# A minibinder against a MaoC-like domain, swap by swap

The target is a MaoC-like domain-containing protein: MSKLKLKPSDWKDYIGKEIGISDWYEVTQEEITEYGKLIGDMQWIHTDPYRAKKESPYGTTIAHGNWLISIVVPKLLFPLYRPINTGMIINYGWNKIRFPAPAPVGKRIRSNMKVTDVREIGNDAYDVEYEMTINVEGESKPCCVASKITRYYPS

The starting design is a 64-residue minibinder: DKEYKFKNEFKDEDGDRWFILITIFLFEDDGENYMAIFIQIFIRNKDTGEDTFYEFQFSFDLDQ

Predicted starting complex, target first:
Amino acid sequence: MSKLKLKPSDWKDYIGKEIGISDWYEVTQEEITEYGKLIGDMQWIHTDPYRAKKESPYGTTIAHGNWLISIVVPKLLFPLYRPINTGMIINYGWNKIRFPAPAPVGKRIRSNMKVTDVREIGNDAYDVEYEMTINVEGESKPCCVASKITRYYPS
Amino acid sequence: DKEYKFKNEFKDEDGDRWFILITIFLFEDDGENYMAIFIQIFIRNKDTGEDTFYEFQFSFDLDQ
């Protein structure tokens, strides 16, 4: 099944539209612990399941907020489409990031991608603003709600 | 489909710590082979402890 193919100028056609919703992605203790080692955040609430079960208000270890931000594009959103005639893609910034609920280890997460604005910035490059909601399987509250600006340069 | 991850960490001349993750995806779509590269950089300010996040992405059609 073909993915949606988008060159930088095509993004204008998607203002106000949802590109899609990702597959479910499992939050594993192995991945969270390795991430903690990578970025120097080994707090027990993320990396110690035994202590988290006993002492955490969440009853289990949970993902770092930064981990959610770091995996959402490559693991959840990138599979929704294919950039074509596109060179560099840059995270230009975030407008809002909120974490209303935890992403517990052992649960699955998924995200949507909804384009809210597109601005041409010259030389056939475009800034694309989109919203995302990262949901946790079986939970009513999302673990992340964010708005992001991504800059797409032509190839 | 294949995924490769590369990690590094170092301190720059200003004392800020850099955490670099490179993820390379190799995959097929519509009978063509693609490579996507994600470069994610966290720079931790030595004085404030704040992280600045950079993310770069490249995508190549390997059969072109």
């Amino acid at each position: 099944m073909s993915k949606l193919k988008l060159k930088p100028s095509d993004w204008k056609d998607y203002i106000g539209k949802e590109i899609g919703i990702s597959d479910w992605y499992e939050v594993t203790q192995e991945e969270i612990t390795e991430y903690g080692k990578l970025i120097g955040d080994m707090q027990w609430i993320h990396t110690d399941p035994y202590r988290a079960k006993k002492e955490s208000p969440y009853g289990t270890t949970i993902a770092h907020g930064n981990w959610l931000i770091s995996i959402v594009v490559p693991k959840l959103l990138f599979p929704l489409y294919r950039p074509i005639n596109t060179g560099m893609i840059i995270n230009y910034g975030w407008n809002k990031i909120r974490f209303p609920a935890p992403a517990p280890v052992g649960k699955r997460i998924r995200s949507n991608m909804k384009v809210t604005d597109v601005r041409e910035i010259g030389n056939d490059a475009y800034d694309v603003e989109y919203e995302m909601t990262i949901n946790v399987e079986g939970e009513s509250k999302p673990c992340c709600v964010a708005s992001k600006i991504t800059r797409y340069y032509p190839s | 489909d294949k995924e490769y991850k590369f990690k590094n960490e170092f301190k720059d001349e200003d004392g800020d710590r850099w955490f670099i993750l490179i993820t390379i995806f190799l995959f097929e779509d519509d009978g063509e082979n693609y490579m996507a590269i994600f470069i994610q950089i966290f720079i931790r300010n030595k004085d404030t402890g704040e992280d600045t996040f950079y993310e770069f992405q490249f995508s190549f059609d390997l059969d072109q």

The binder lays its beta strands across the target's helices, covering a largely hydrophobic surface that includes Leu38, Ile39, Pro74 and Phe78. Its fourth strand pairs with the target's backbone at Ile89 and Asn91, while the target's Lys3, Lys5 and Arg82 form a positively charged rim.

Every structure and outcome here is computed, and none has been measured in an experiment. Each candidate makes two swaps in the running best, which at first is the starting design.

## The paired strands and the patch around target Phe78

Is predicted binding weaker or stronger with phenylalanine 27 to isoleucine and glutamate 55 to tyrosine? Weaker. Binder Phe27 rests against target Phe78, and binder Glu55 forms a salt bridge with target Lys148. Tyrosine cannot supply that charge, but the candidate has no reliable modelled position, so either swap could be responsible.

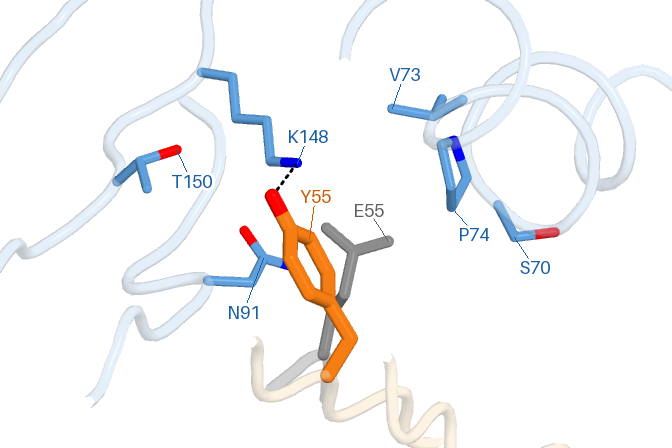
Glutamate 55 to tyrosine, with the old side chain gray, the new one orange, and target Ser70, Val73, Pro74, Asn91, Lys148 and Thr150 blue. In every panel, a dashed line is a polar contact in that particular model; the text follows the consensus of the predictions, so the two can differ.

Do isoleucine 20 to valine and phenylalanine 58 to arginine disrupt association? No, they are predicted to promote it, and both join the running best. Binder position 20 hardly meets the target either way, while position 58 shifts from target Met88 to Gly87. These contacts do not explain the gain.

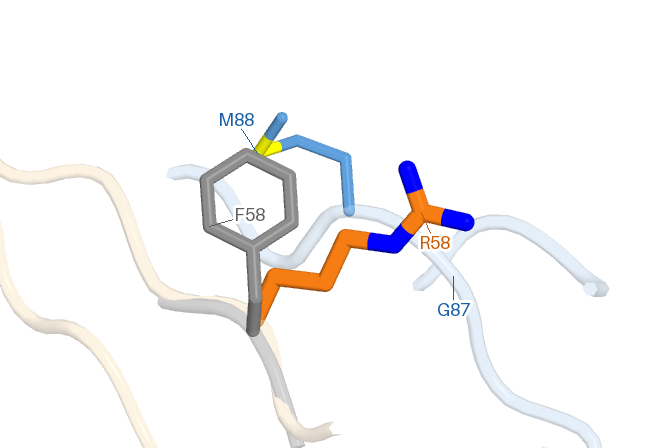
Phenylalanine 58 to arginine, beside target Gly87 and Met88.

How should we classify phenylalanine 27 to tyrosine with glutamate 55 to tryptophan? As strongly affinity-reducing in the prediction, with no dependable placement on the target. Once more, a bulky ring replaces the acid that pairs with target Lys148, a plausible cause, though position 27 changes too.

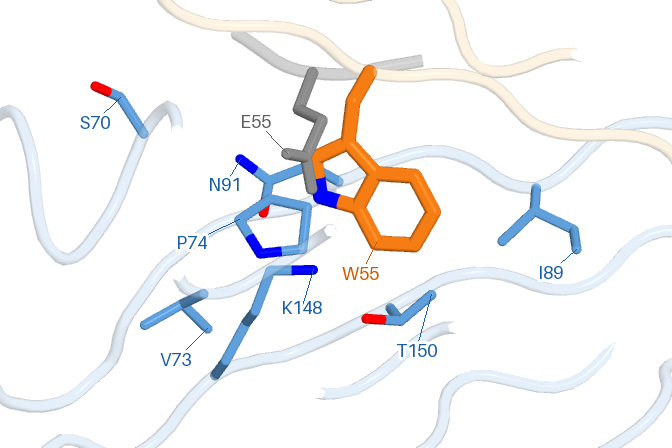
Glutamate 55 to tryptophan, among target Ser70, Val73, Pro74, Ile89, Asn91, Lys148 and Thr150.

Weaker or stronger: the binder with phenylalanine 27 to glutamate and aspartate 51 to leucine? Stronger, as modelled, and both swaps are kept. Binder Glu27 still lies against target Phe78, so that contact needs no ring. Binder Leu51 trades aspartate's hydrogen bond to target Asn66 for packing against Ile39, which may bury more hydrophobic surface.

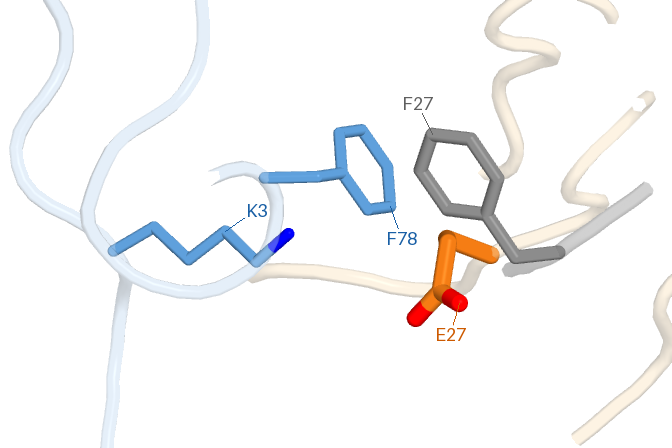
Phenylalanine 27 to glutamate, with target Lys3 and Phe78.

## Across the target's helices

Do lysine 5 to tyrosine and phenylalanine 53 to tyrosine disrupt association? Yes, severely, in the prediction. Removing binder Lys5 should ease repulsion from target Lys75. However, binder Phe53 nestles against target Ser70 and Trp94, whereas Tyr53 only grazes Ser70 and Asn91, suggesting that the added hydroxyl fits poorly.

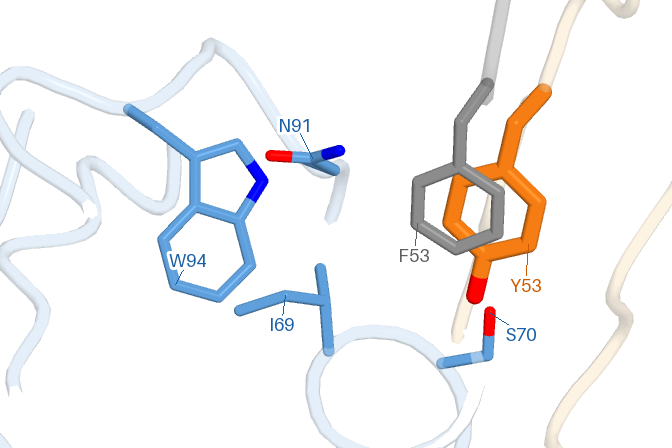
Phenylalanine 53 to tyrosine, near target Ile69, Ser70, Asn91 and Trp94.

Is glutamate 32 to proline with arginine 44 to methionine enhancing, reducing or neutral? Predicted affinity is greatly reduced, and the binder's placement becomes uncertain. In the running best, Glu32 pairs with target Arg82, and Arg44 hydrogen-bonds to the backbone of target Ile39. Neither replacement offers that chemistry, and proline may also distort its strand.

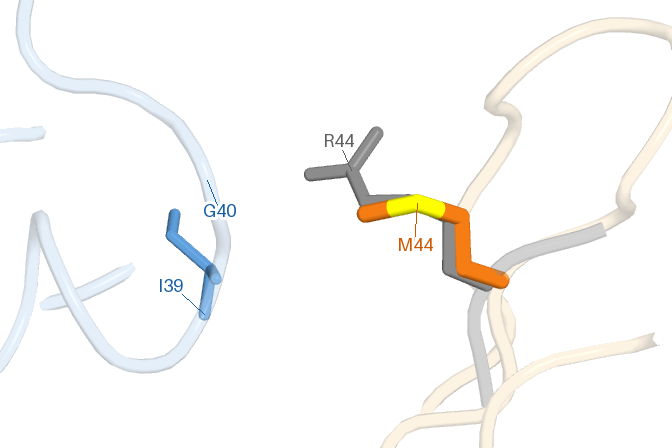
Arginine 44 to methionine, beside target Ile39 and Gly40.

Does binding weaken or strengthen with lysine 7 to glutamate and phenylalanine 42 to glutamine? It is predicted to weaken greatly, leaving no trustworthy complex. The first swap reverses a charge paired with target Glu34. The second puts a polar group where a ring meets target Tyr35, Ile39, Ser70 and Ile71. Both could hurt.

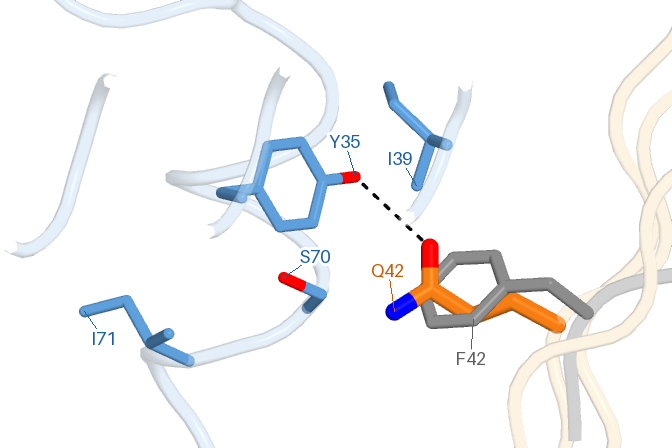
Phenylalanine 42 to glutamine, among target Tyr35, Ile39, Ser70 and Ile71.

Is association disrupted by phenylalanine 19 to tyrosine and phenylalanine 53 to proline? Yes, the computed loss is large. Binder Tyr19 keeps target Leu38 but loses Ile39. Binder Pro53 gives up the packing against target Ser70 and Trp94, and its missing backbone NH probably suits a strand poorly.

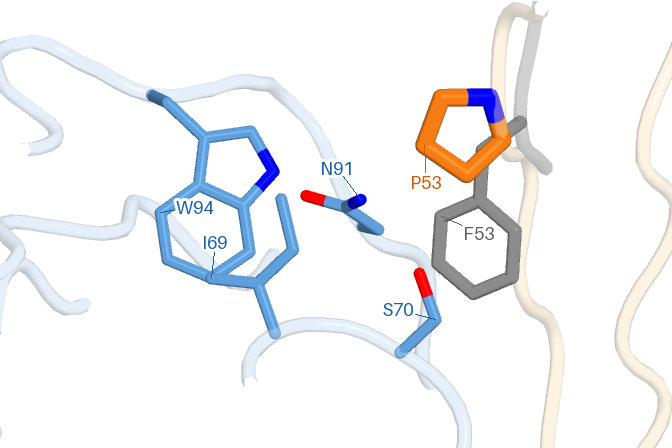
Phenylalanine 53 to proline, near target Ile69, Ser70, Asn91 and Trp94.

Which class fits leucine 21 to phenylalanine with phenylalanine 38 to valine? Sharply affinity-reducing, by prediction. Binder Phe21 keeps leucine's partners, target Leu38 and Ile71, but the shorter Val38 holds target Pro74 without reaching Phe78. Extra bulk in one place apparently cannot fill a gap in another.

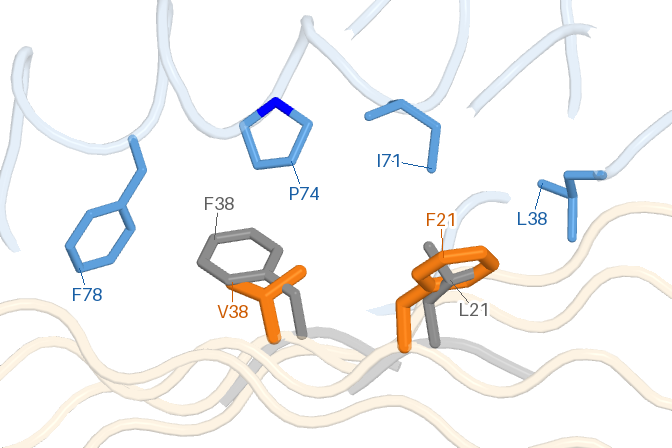
Leucine 21 to phenylalanine and phenylalanine 38 to valine, with target Leu38, Ile71, Pro74 and Phe78.

Weaker or stronger: valine 20 to isoleucine with arginine 44 to lysine? Neither, as modelled, so the running best stands. Binder position 20 makes no lasting target contact, and Lys44, another long hydrogen-bond donor, preserves the bond to the backbone of target Ile39.

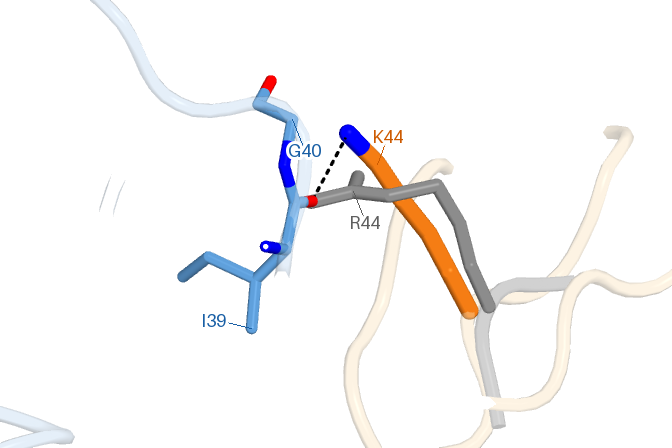
Arginine 44 to lysine, beside target Ile39 and Gly40.

Do arginine 44 to glycine and phenylalanine 53 to methionine disrupt association? Yes, predicted binding falls steeply, and no clear arrangement emerges. Glycine has no side chain to reach target Ile39, and flexible methionine may be a poor substitute for a flat ring against target Trp94.

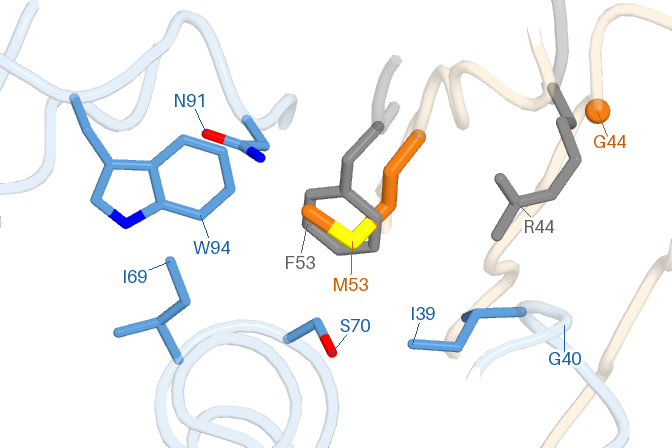
Phenylalanine 53 to methionine and arginine 44 to glycine, with target Ile39, Gly40, Ile69, Ser70, Asn91 and Trp94.

## The target's strand and charged rim

How does glutamine 40 to valine with arginine 58 to histidine rate? As heavily affinity-reducing, by computation, with the new contacts uncertain. Valine cannot reproduce binder Gln40's hydrogen bond to the backbone of target Ser70, and histidine may sit differently from arginine against target Gly87 and Met88.

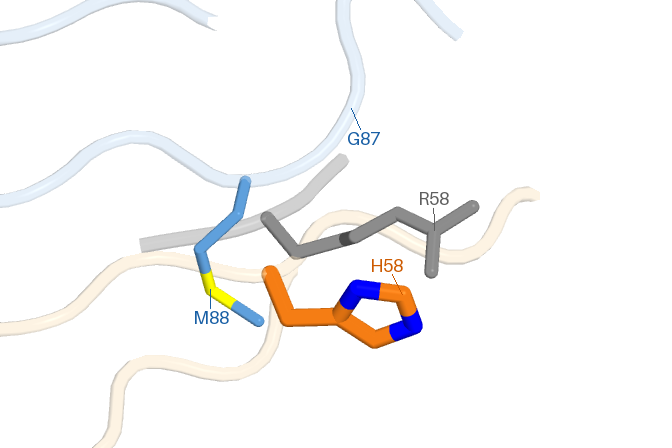
Arginine 58 to histidine, laid onto the earlier design's pose beside target Gly87 and Met88.

Is the binder weaker or stronger with phenylalanine 25 to serine and glutamine 57 to aspartate? Far weaker in the prediction, which cannot place it reliably. Serine removes a ring that touches target Phe78. Aspartate puts a charge where binder Gln57 lies along the hydrophobic target Ile89, which may be costly.

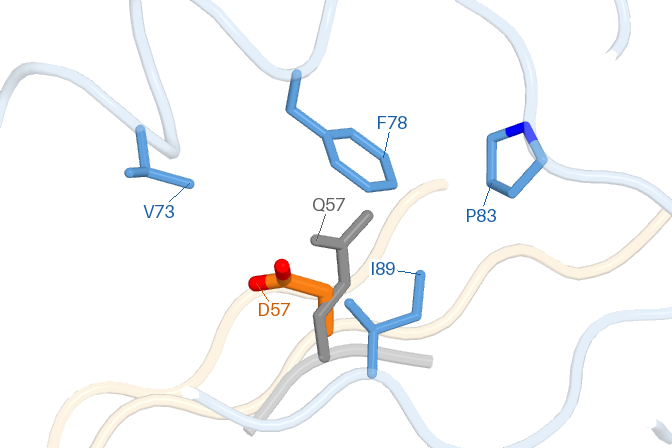
Glutamine 57 to aspartate, among target Val73, Phe78, Pro83 and Ile89.

Do lysine 7 to arginine and aspartate 29 to glutamine disrupt association? Yes, modelled binding drops sharply. Binder Arg7 loses the salt bridge to target Glu34. Binder Gln29 still touches target Lys3 but forfeits aspartate's bridges to target Lys5 and Arg82, so lost charge pairing is a likely explanation.

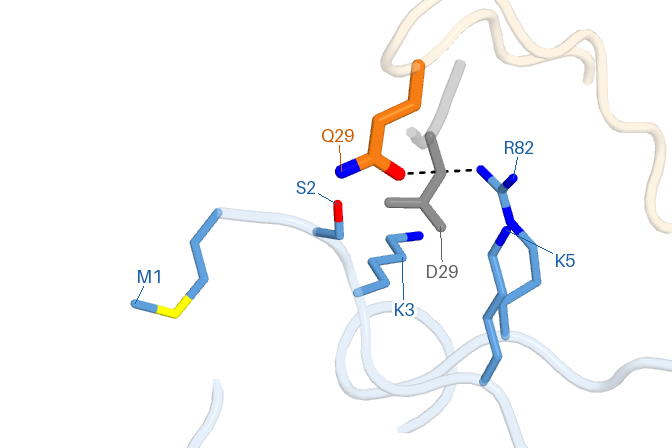
Aspartate 29 to glutamine, with target Met1, Ser2, Lys3, Lys5 and Arg82.

## Around target Leu38 and Lys75

Is phenylalanine 19 to glycine with arginine 58 to phenylalanine enhancing, reducing or neutral? Predicted affinity is greatly enhanced, making this the running best. Binder Phe58 settles against target Met88. Binder Gly19 only brushes target Leu38, but binder Glu9 now meets that residue, and binder Arg17 hydrogen-bonds to the target backbone at Lys37 and Leu38. Removing the ring may let these neighbours approach, though neither swap is tested alone.

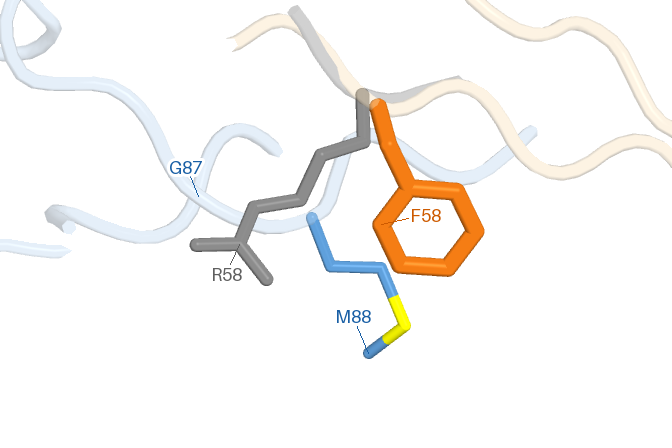
Arginine 58 to phenylalanine, beside target Gly87 and Met88.

Weaker or stronger: lysine 2 to glutamate with arginine 44 to lysine? Predicted binding is about the same, so neither is kept. Binder position 2 has no consistent target partner, and Lys44 still finds the target's backbone, now at Gly40 instead of Ile39.

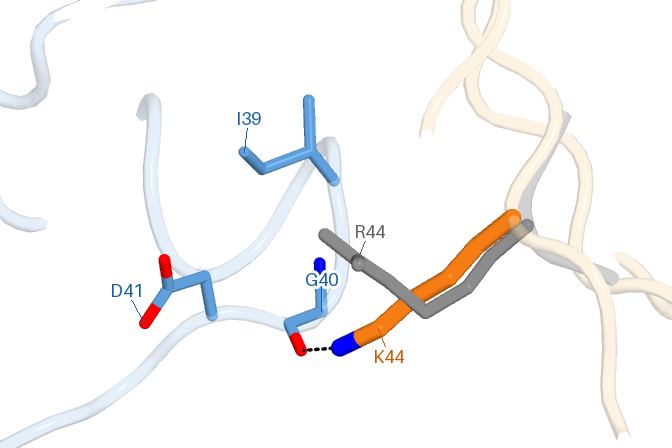
Arginine 44 to lysine, near target Ile39, Gly40 and Asp41.

Do glutamate 3 to glutamine and phenylalanine 25 to tyrosine disrupt association? No, it is essentially unaffected in the model, and the running best stays. Binder Gln3 replaces a salt bridge to target Lys75 with a hydrogen bond. Binder Tyr25 keeps a ring against target Phe78 and hydrogen-bonds to the backbone of target Pro74.

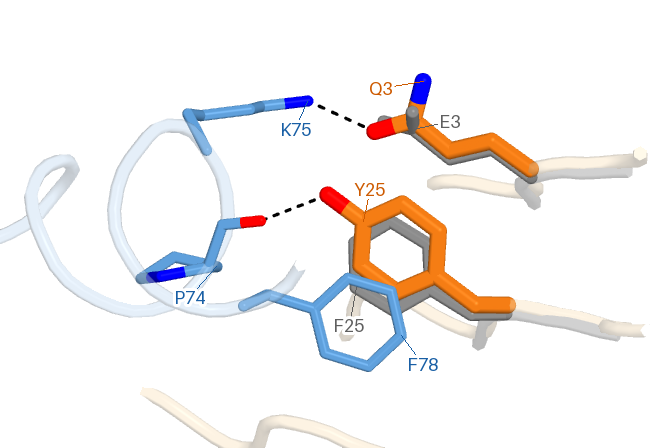
Phenylalanine 25 to tyrosine and glutamate 3 to glutamine, with target Pro74, Lys75 and Phe78.

## The whole interface

The best design overall, predicted to bind far better than the start, comes from the candidate pairing phenylalanine 19 to glycine with arginine 58 to phenylalanine. It differs from the start at Gly19, Val20, Glu27 and Leu51.

Its sequence is: DKEYKFKNEFKDEDGDRWGVLITIFLEEDDGENYMAIFIQIFIRNKDTGELTFYEFQFSFDLDQ

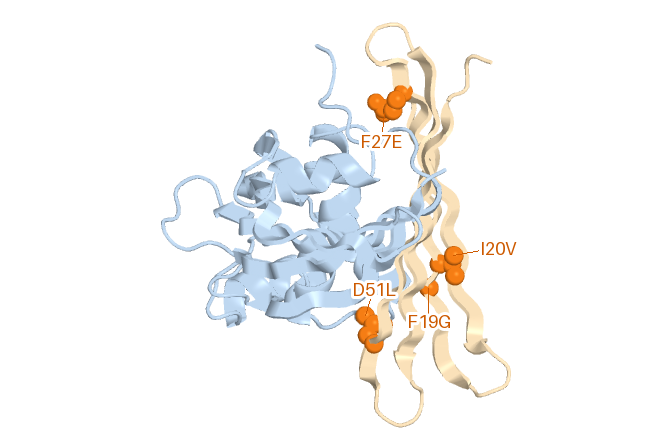
The final complex, with the target pale blue, the binder pale orange, and side chains that differ from the start as orange spheres.

What does this target want? Because the swaps come in pairs, preferences at single positions are inferences. The predictions favor an aromatic binder face: Phe38 and either phenylalanine or tyrosine at 25 over target Pro74 and Phe78, Phe42 by target Ile39, and Phe53 against target Trp94. Nearby, they favor binder Glu27 together with Leu51, and Gly19 together with Phe58.

Among polar positions, they favor binder Asp29 and Glu32 facing the positive rim, Glu55 by target Lys148, and uncharged Gln57 along target Ile89. Binder Gln40 and either arginine or lysine at 44 supply hydrogen bonds to the target's backbone. Designs fare better in these predictions when they avoid removing those acids and donors, shrinking the central rings or replacing them with polar groups, adding a hydroxyl at 53, or putting proline in a strand.